# Antibody replacements against UPF0301 protein DCL40_04080

The target was UPF0301 protein DCL40_04080 from Legionellales. Its site consisted mostly of loops, with a few strand and helix residues, and mixed hydrophobic, polar and charged side chains.

Target sequence: MNIHQLRHQLLVATPSLRDPLFANSVVYIFSHSTTGSQGFILNKLLPTSSSALLTHLKIPLPDNTNLLPPLQLGGPLKQQQAYLLSPSLTASHHRRGPIHVNVHKQAFQKLSHIKQQENMLISLGYASWSAGQLEQEILANDWLIAPYNQTIVFNTPINQRHTKAIELLGIHSHQLTKVCGHA

Starting antibody Fv: VH: EVQLVESGGGLVQPGGSLRLSCAASGFTFSDYDMNWVRQAPGKGLEWVSYIDWFTGEKYYADSVKGRFTISRDNAKNSLYLQMNSLRAEDTAVYYCARLSVGSSRTLRSETFEYWGQGTLVTVSS VL: DIVMTQSPLSLPVTPGEPASISCRSSQSLRLFPLPSKLDWYLQKPGQSPQLLIYLVSNRYSGVPDRFSGSGSGTDFTLKISRVEAEDVGVYYCMQNFNLPTFGQGTRLEIK

The predicted pose of the binder on its target:
């Protein structure tokens, strides 16, 4: 695993990571540089519904609200900011990466007309690491690094994303203690 | 050490314009939300505007929306506030403030950790 | 906008005695399971504001143990267990749950 190639990868929490917010989490890293890292938690639901979010934004609800993606906790920062995550239309464009992040109300207004299940996530907030911090956490065995996988991110139930990311690395979840317990 | 130095304050007539600057040093400027907070003479603190370091989105208090524009130049470590259509009630000391506290991934907060000394804007005939 | 209401607005205190400042928000400042987005600042005479307490109860580096914060949701309190002369100034609560807003300020003075 190359610690310097974290942008657009998945962080997969190991059992050694005991932090209440990040325990058992899967995080998509959309930015990583010498100045720090930013990402979205992918597997933590909020009790607030996506319908409640749209109502708060004064956006009409769609005819079938069950088509709305559930509201996820993306991280502890900017918790009142909604982020609409979707697969990039130019997924081969290396500079922007595989996920498009949109914060504009106009992007959310399209949800009022949703007619079918879409490849989208709605997150409140995001996670951030100071310069060098994420690298130190990886060296302390807090995270495994998995490659981006669109099916895991957009087509896997939230409660299964961690397990599926572990399986992508060829590790059964019951074996994680052996991997994390070595210095 | 972290330093924030505001400049560009002065006397201006109602309806006039003024541009404030904040020079930042001692930290990686591009990693932080930057804010303007003002204080009218003898009055309390009022948040004015911020620019999100991550998305680049700009936010304004209702009292200044449509009249003030926040911007930043990360290459120059500088924050700006363009103030147009100035009114007497805009008379205040304007502070530049850096948002974010803590180094733990779980306890990072959106809190005004560092403040400049301020620059006075007086709007008077 | 979230309205932050402080009381009292003026607080004369005898040195060595406790002080308590209340802050109430017009709506909850909490998105469970995260802490409430409520901070406390002190502006000493002739100075810029300085951070005292962040996320309700966390003392900023260098802030004496006599300062403590508590509360949740909409009701918050800053306490000073024994007021010293250096504590004189105006205390502000601030929320950053939505766009930042400050309380009106509480002026602490020595009797």
């Amino acid at each position: 695993m190359n610690i310097h190639q974290l942008r657009h990868q998945l962080l997969v929490a190991t059992p050694s990571l005991r932090d209440p917010l990040f325990a058992n989490s899967v995080v998509y890293i959309f930015s990583h540089s010498t100045t720090g890292s930013q990402g979205f938690i992918l597997n933590k639901l909020l009790p607030t519904s996506s319908s409640a979010l749209l109502t708060h934004l004064k956006i009409p609800l769609p005819d079938n609200t069950n088509l709305l993606p559930p509201l996820q906790l993306g991280g502890p920062l900017k918790q009142q900011q909604a982020y609409l995550l979707s697969p990039s239309l130019t997924a081969s464009h290396h500079r922007r990466g595989p996920i498009h992040v949109n914060v504009h109300k106009q992007a959310f207004q399209k949800l009022s007309h949703i007619k079918q299940q879409e490849n989208m996530l709605i997150s409140l907030g995001y996670a951030s690491w100071s310069a060098g911090q994420l690298e130190q956490e990886i060296l302390a065995n807090d995270w495994l690094i998995a490659p981006y996988n669109q099916t895991i991110v957009f087509n896997t139930p939230i409660n299964q994303r961690h397990t599926k990311a572990i399986e992508l690395l060829g590790i059964h979840s019951h074996q994680l203690t052996k991997v994390c317990g070595h210095a | 050490e972290v330093q924030l130095v505001e400049s560009g304050g002065g006397l201006v007539q109602p309806g006039g314009s003024l541009r404030l600057s904040c020079a930042a040093s001692g930290f990686t400027f591009s990693d932080y939300d930057m804010n303007w907070v003002r204080q009218a003479p003898g009055k309390g603190l009022e948040w004015v505007s911020y620019i999100d370091w991550f998305t680049g989105e700009k936010y304004y208090a209702d009292s200044v929306k449509g009249r003030f524009t926040i911007s930043r130049d990360n290459a120059k470590n500088s924050l700006y506030l363009q103030m147009n259509s100035l009114r007497a009630e805009d008379t205040a000391v304007y502070y530049c403030a850096r948002l974010s506290v803590g180094s733990s991934r779980t306890l990072r907060s959106e809190t005004f950790e560092y403040w400049g000394q301020g620059t006075l804007v007086t709007v008077s005939s | 906008d979230i309205v932050m209401t402080q009381s009292p607005l003026s607080l004369p205190v005898t040195p060595g005695e406790p002080a308590s400042i209340s802050c109430r928000s017009s709506q909850s400042l909490r998105l469970f399971p995260l802490p409430s987005k409520l901070d406390w600042y002190l502006q000493k005479p002739g100075q810029s504001p300085q951070l005292l307490i962040y996320l309700v109860s966390n003392r900023y580096s260098g802030v004496p143990d006599r300062f403590s914060g508590s509360g949740s949701g909409t009701d918050f309190t800053l306490k000073i267990s024994r007021v010293e002369a250096e504590d004189v100034g105006v205390y502000y609560c601030m929320q950053n749950f939505n766009l930042p807003t400050f309380g009106q300020g509480t002026r602490l003075e020595i009797k």

All structures and binding outcomes here were computed, not measured. HC and LC mark the binder's heavy and light chains, each numbered sequentially, and residues without a prefix belong to the target. Each round was built on and compared with the reference, the best design so far, which was initially the starting Fv.

## Round 1: HC F54V + HC S103L

Predicted binding strength for HC F54V + HC S103L was lower than for the reference. HC F54 in CDR-H2 had rested against F30, F40 and Y126, while HC S103 in CDR-H3 only grazed S130 and Q133. The variant had no reliable pose, but valine may have been too small for that aromatic patch.

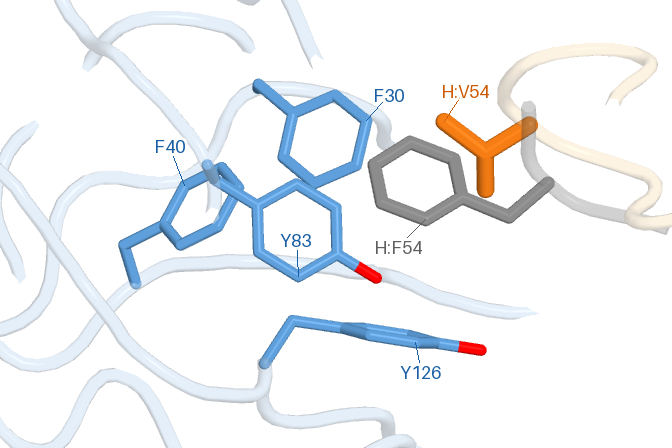
HC F54V near F30, F40 and Y126, with the old side chain gray, the new one orange and target residues blue. Only one of the repeated predictions is pictured each time, with dashes for its possible hydrogen bonds; the discussion ignores those that don't recur across predictions.

## Round 2: HC E57F + HC R105S

When HC E57F + HC R105S was modeled, the complex was strongly destabilized. HC E57 in CDR-H2 had hydrogen-bonded to H104, and HC R105 in CDR-H3 had lain against acidic E137. The new contacts were uncertain, though losing either a hydrogen-bonding side chain or a complementary charge could have hurt.

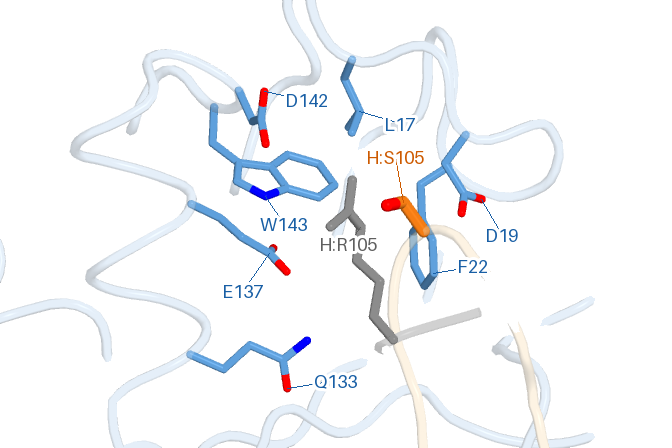
HC R105S near E137 and D142, overlaid on the reference pose.

## Round 3: HC S103A + LC L31E + LC K37D

HC S103A + LC L31E + LC K37D was predicted to be a large impairment. In CDR-L1, LC L31 had contacted L46 and Q79, and LC K37 had met Q79 and hydrogen-bonded to the P76 backbone. No dependable pose emerged. Two new acids may have suited this uncharged patch poorly, although HC S103A could also have contributed.

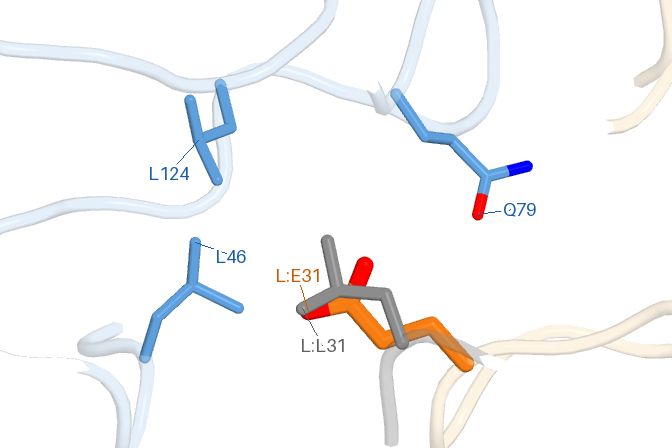
LC L31E near L46 and Q79.

## Round 4: HC F54N + LC L31F

The computed affinity of HC F54N + LC L31F came out far behind the reference, and the variant could not be placed with confidence. Polar asparagine was plausibly a poor partner for F30, F40 and Y126, while phenylalanine may have been too bulky where leucine had met L46.

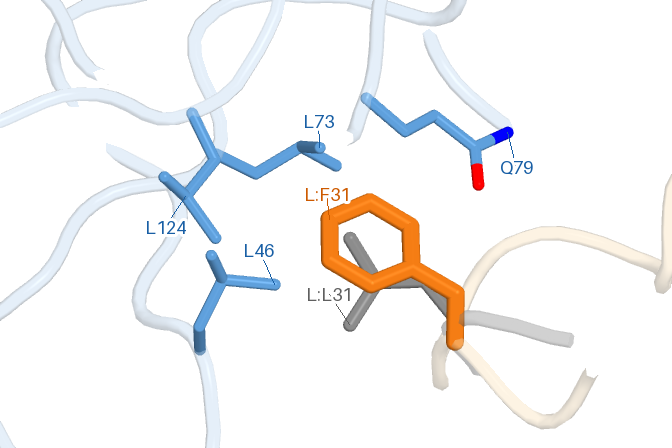
LC L31F near L46, L73 and Q79.

## Round 5: HC D31G + HC R105S + LC F97Y

Predicted binding for HC D31G + HC R105S + LC F97Y was much weaker than for the reference. HC D31 in CDR-H1 had hydrogen-bonded to T35, HC R105 had met E137, and LC F97 in CDR-L3 had leaned on Q80. Removing two charged contact side chains may have been costly, but there was no trustworthy pose to show it.

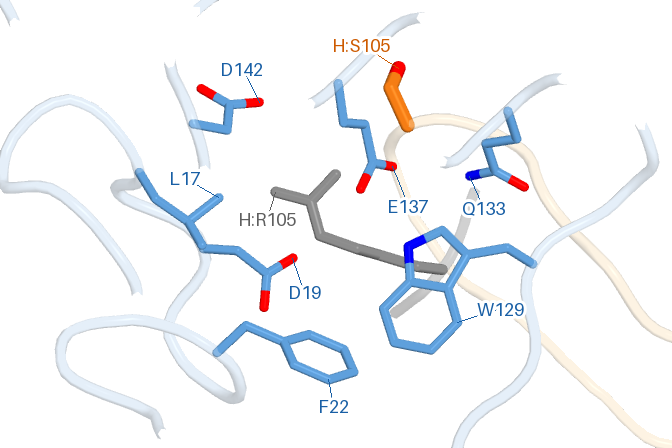
HC R105S on the reference pose, beside Q133, E137 and D142.

## Round 6: HC R108L + HC E110D

When HC R108L + HC E110D was modeled, the complex was destabilized. In CDR-H3, HC R108 had brushed L77, S128 and W129, whereas leucine made no lasting contact. HC D110 kept the glutamate's L77 contact and K78 salt bridge but lost its hydrogen bond to the K78 backbone, perhaps because aspartate is one carbon shorter. The pose also shifted.

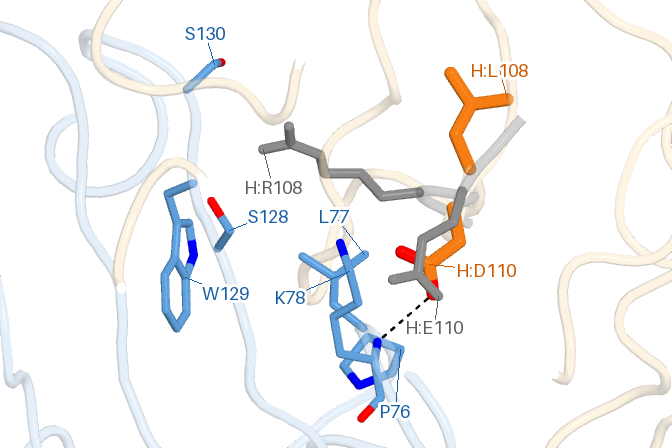
HC R108L + HC E110D near L77, K78, S128 and W129.

## Round 7: HC F54Y + HC E110D + LC F97Y

HC F54Y + HC E110D + LC F97Y was a probable large impairment in the prediction. It added hydroxyls to the rings that had faced the F30 patch and Q80, and shortened the acid that had held K78. With the pose unresolved, the contacts did not explain the size of the loss.

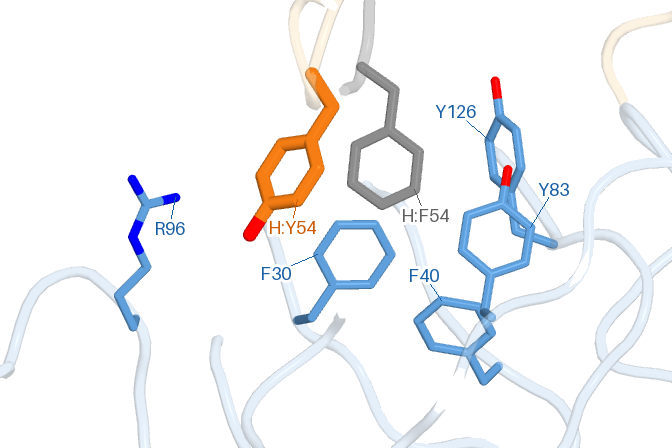
HC F54Y near F30, F40 and Y126.

## Round 8: HC D52R + HC T106L + HC E110Q

The predicted affinity of HC D52R + HC T106L + HC E110Q fell far behind the reference. HC D52 in CDR-H2 had sat at the edge of K78, HC T106 in CDR-H3 had contacted D19, and HC E110 had salt-bridged K78. No clear pose formed, but removing two acids and adding an arginine plausibly made this region less welcoming to the target's lysine.

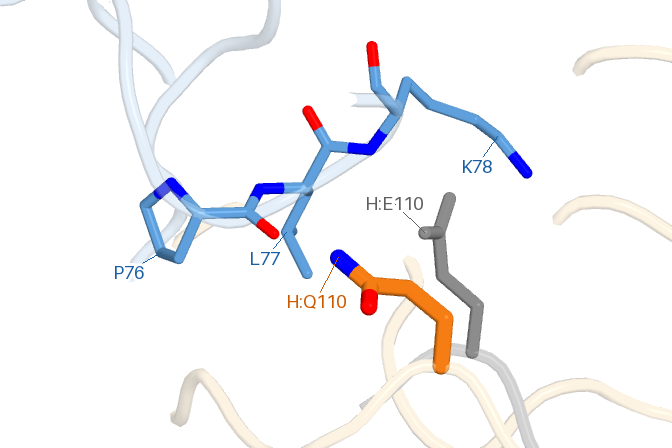
HC E110Q near P76, L77 and K78, overlaid on the reference pose.

## Round 9: HC D31N + HC D52N + HC E110Q

Modeled binding strength for HC D31N + HC D52N + HC E110Q was far lower than for the reference. Three acids, one at T35 and two near K78, became amides of similar size. This suggested that charge mattered beyond shape, although the new contacts were uncertain and no replacement was isolated.

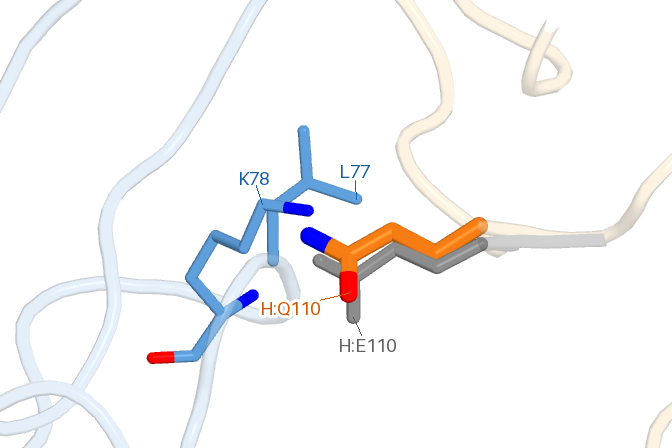
HC E110Q on the reference pose, beside L77 and K78.

## Round 10: HC D31S + HC Y50D + LC F97Y

When HC D31S + HC Y50D + LC F97Y was modeled, the complex was destabilized. HC D50 in CDR-H2 formed a salt bridge with K78, which tyrosine had only skimmed. However, HC S31 lost the T35 hydrogen bond, LC Y97 scarcely reached Q80, and LC L31 came away from L46. These losses apparently outweighed any benefit from the new charge pair.

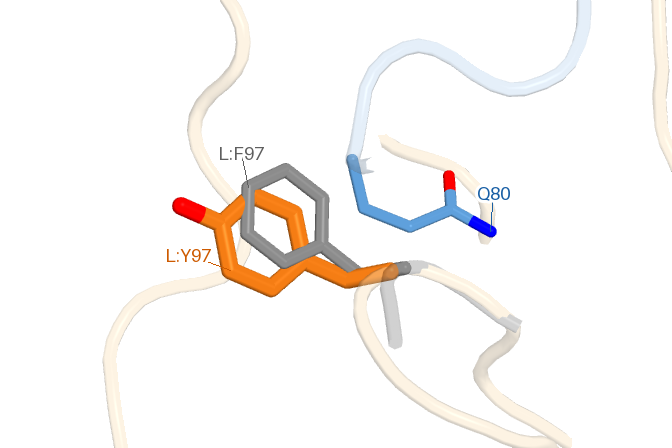
LC F97Y beside Q80.

## Round 11: HC Y50D + LC L34Q

The prediction for HC Y50D + LC L34Q was a large impairment. LC L34 in CDR-L1 had nestled among L21, L73, P76 and Q79, a mostly nonpolar patch that glutamine probably suited less well. Without a credible pose, it was unclear whether HC D50 paired with K78 again.

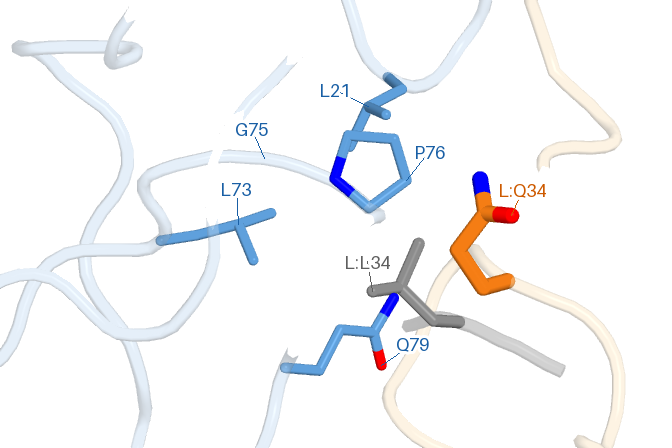
LC L34Q among L21, L73, P76 and Q79.

## Round 12: HC R105F + LC L31V

The computed affinity of HC R105F + LC L31V came out far behind the reference, with no settled pose. Phenylalanine offered bulk but no positive charge to E137, and valine may have lacked leucine's reach toward L46 and Q79.

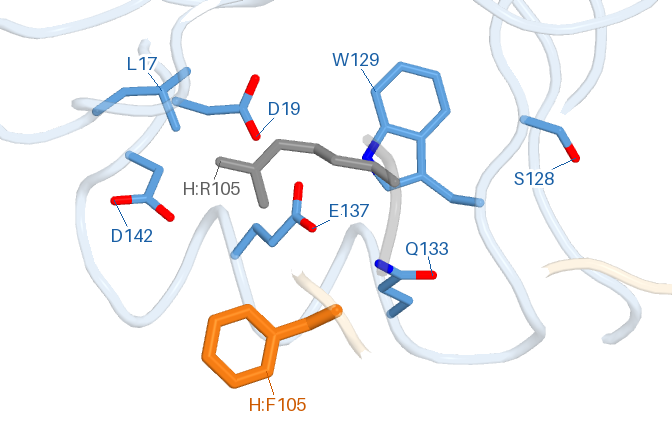
HC R105F near E137 and D142, overlaid on the reference pose.

## Round 13: HC F54Y + HC S104T

Predicted binding strength for HC F54Y + HC S104T was about level with the reference, so the starting Fv kept that role. HC Y54 retained F30 but lost F40 and Y126, and HC T104 in CDR-H3 grazed Q133 as serine had. The salt bridge from HC E110 to K78 also disappeared, suggesting that this bond was not indispensable.

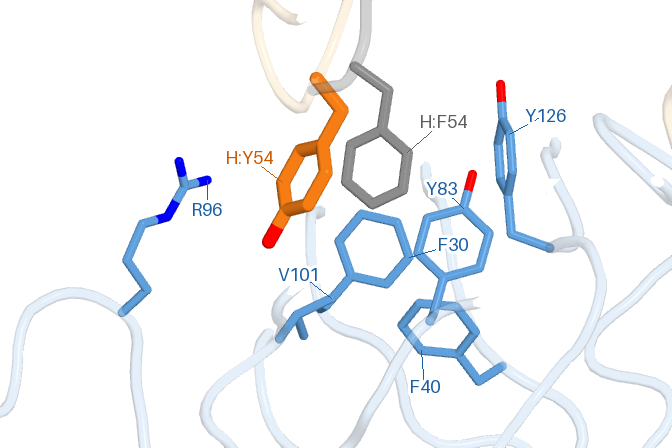
HC F54Y with F30, F40, V101 and Y126.

## Round 14: HC S30G + LC K37Q

When HC S30G + LC K37Q was modeled, the complex was stabilized, and this variant became the reference. HC position 30 in CDR-H1 had no persistent target contact before or after. LC Q37 stayed against Q79 but gave up the lysine's hydrogen bond to the P76 backbone. The contacts did not explain the gain.

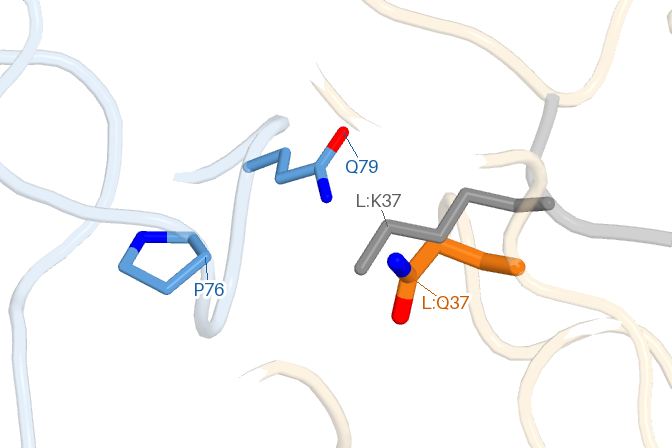
LC K37Q near P76 and Q79.

## Round 15: HC G102I + LC L34V + LC N98D

HC G102I + LC L34V + LC N98D was a predicted improvement on the new reference, and all three replacements were kept. HC I102 in CDR-H3, like the glycine, made no stable contact. LC V34 held P76 and Q79 but released L21, while LC D98 in CDR-L3 settled against Q80, which asparagine had only brushed.

Elsewhere, HC S103 gained hydrogen bonds to the S130 backbone and side chain, HC R108 came to rest on W129, and LC Q37 left Q79. Replacing a flexible glycine may have steadied CDR-H3, but that replacement was not tested alone.

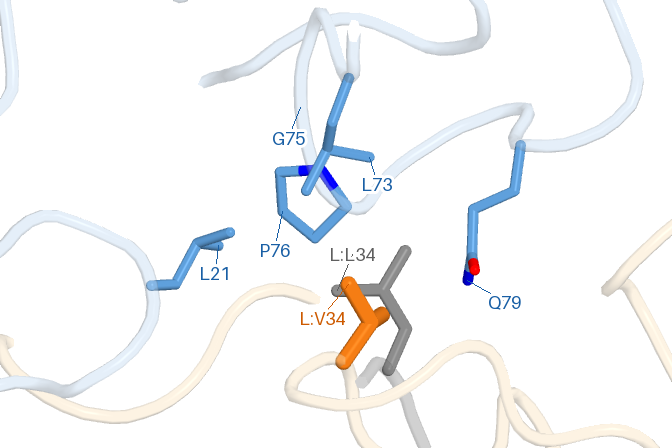
LC L34V near L21, P76 and Q79.

## The resulting design and what the target favored

The best design carried HC S30G + HC G102I + LC L34V + LC K37Q + LC N98D. It was predicted to bind far better than the start, with moderate confidence in its modeled interface.

Final Fv: VH: EVQLVESGGGLVQPGGSLRLSCAASGFTFGDYDMNWVRQAPGKGLEWVSYIDWFTGEKYYADSVKGRFTISRDNAKNSLYLQMNSLRAEDTAVYYCARLSVISSRTLRSETFEYWGQGTLVTVSS VL: DIVMTQSPLSLPVTPGEPASISCRSSQSLRLFPVPSQLDWYLQKPGQSPQLLIYLVSNRYSGVPDRFSGSGSGTDFTLKISRVEAEDVGVYYCMQNFDLPTFGQGTRLEIK

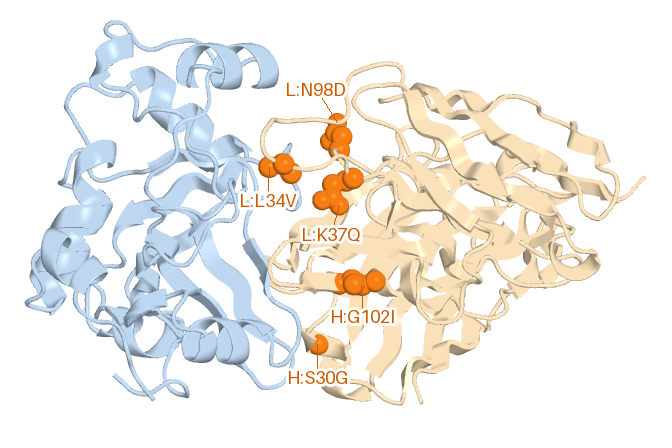
The whole final complex, with the target pale blue, the binder pale orange and side chains that differ from the start as orange spheres.

On the heavy chain, the predictions favored acids around K78, where HC D33 and HC E110 formed salt bridges, and an aromatic ring at HC position 54 against F30. Polar HC D31, HC E57, HC Y59 and HC S103 supplied hydrogen bonds to T35, H104, Q81 and S130, respectively. Arginines suited the acidic part of the site: HC R105 paired with D142, and HC R108 paired with E137 while lying against F22, P76, L77 and W129.

On the light chain, the predictions favored leucine at position 31 against L46, an aliphatic residue at position 34 against P76 and Q79, and LC F97 with LC D98 against Q80. Both gains combined changes at noncontacting positions with moderate ones in the light chain's contacting loops.

The predictions argued against stripping acids from around K78, replacing HC R105, putting small side chains at HC position 54, or making the hydrophobic CDR-L1 contacts polar. Because every round combined replacements, these preferences for individual positions remained inferences.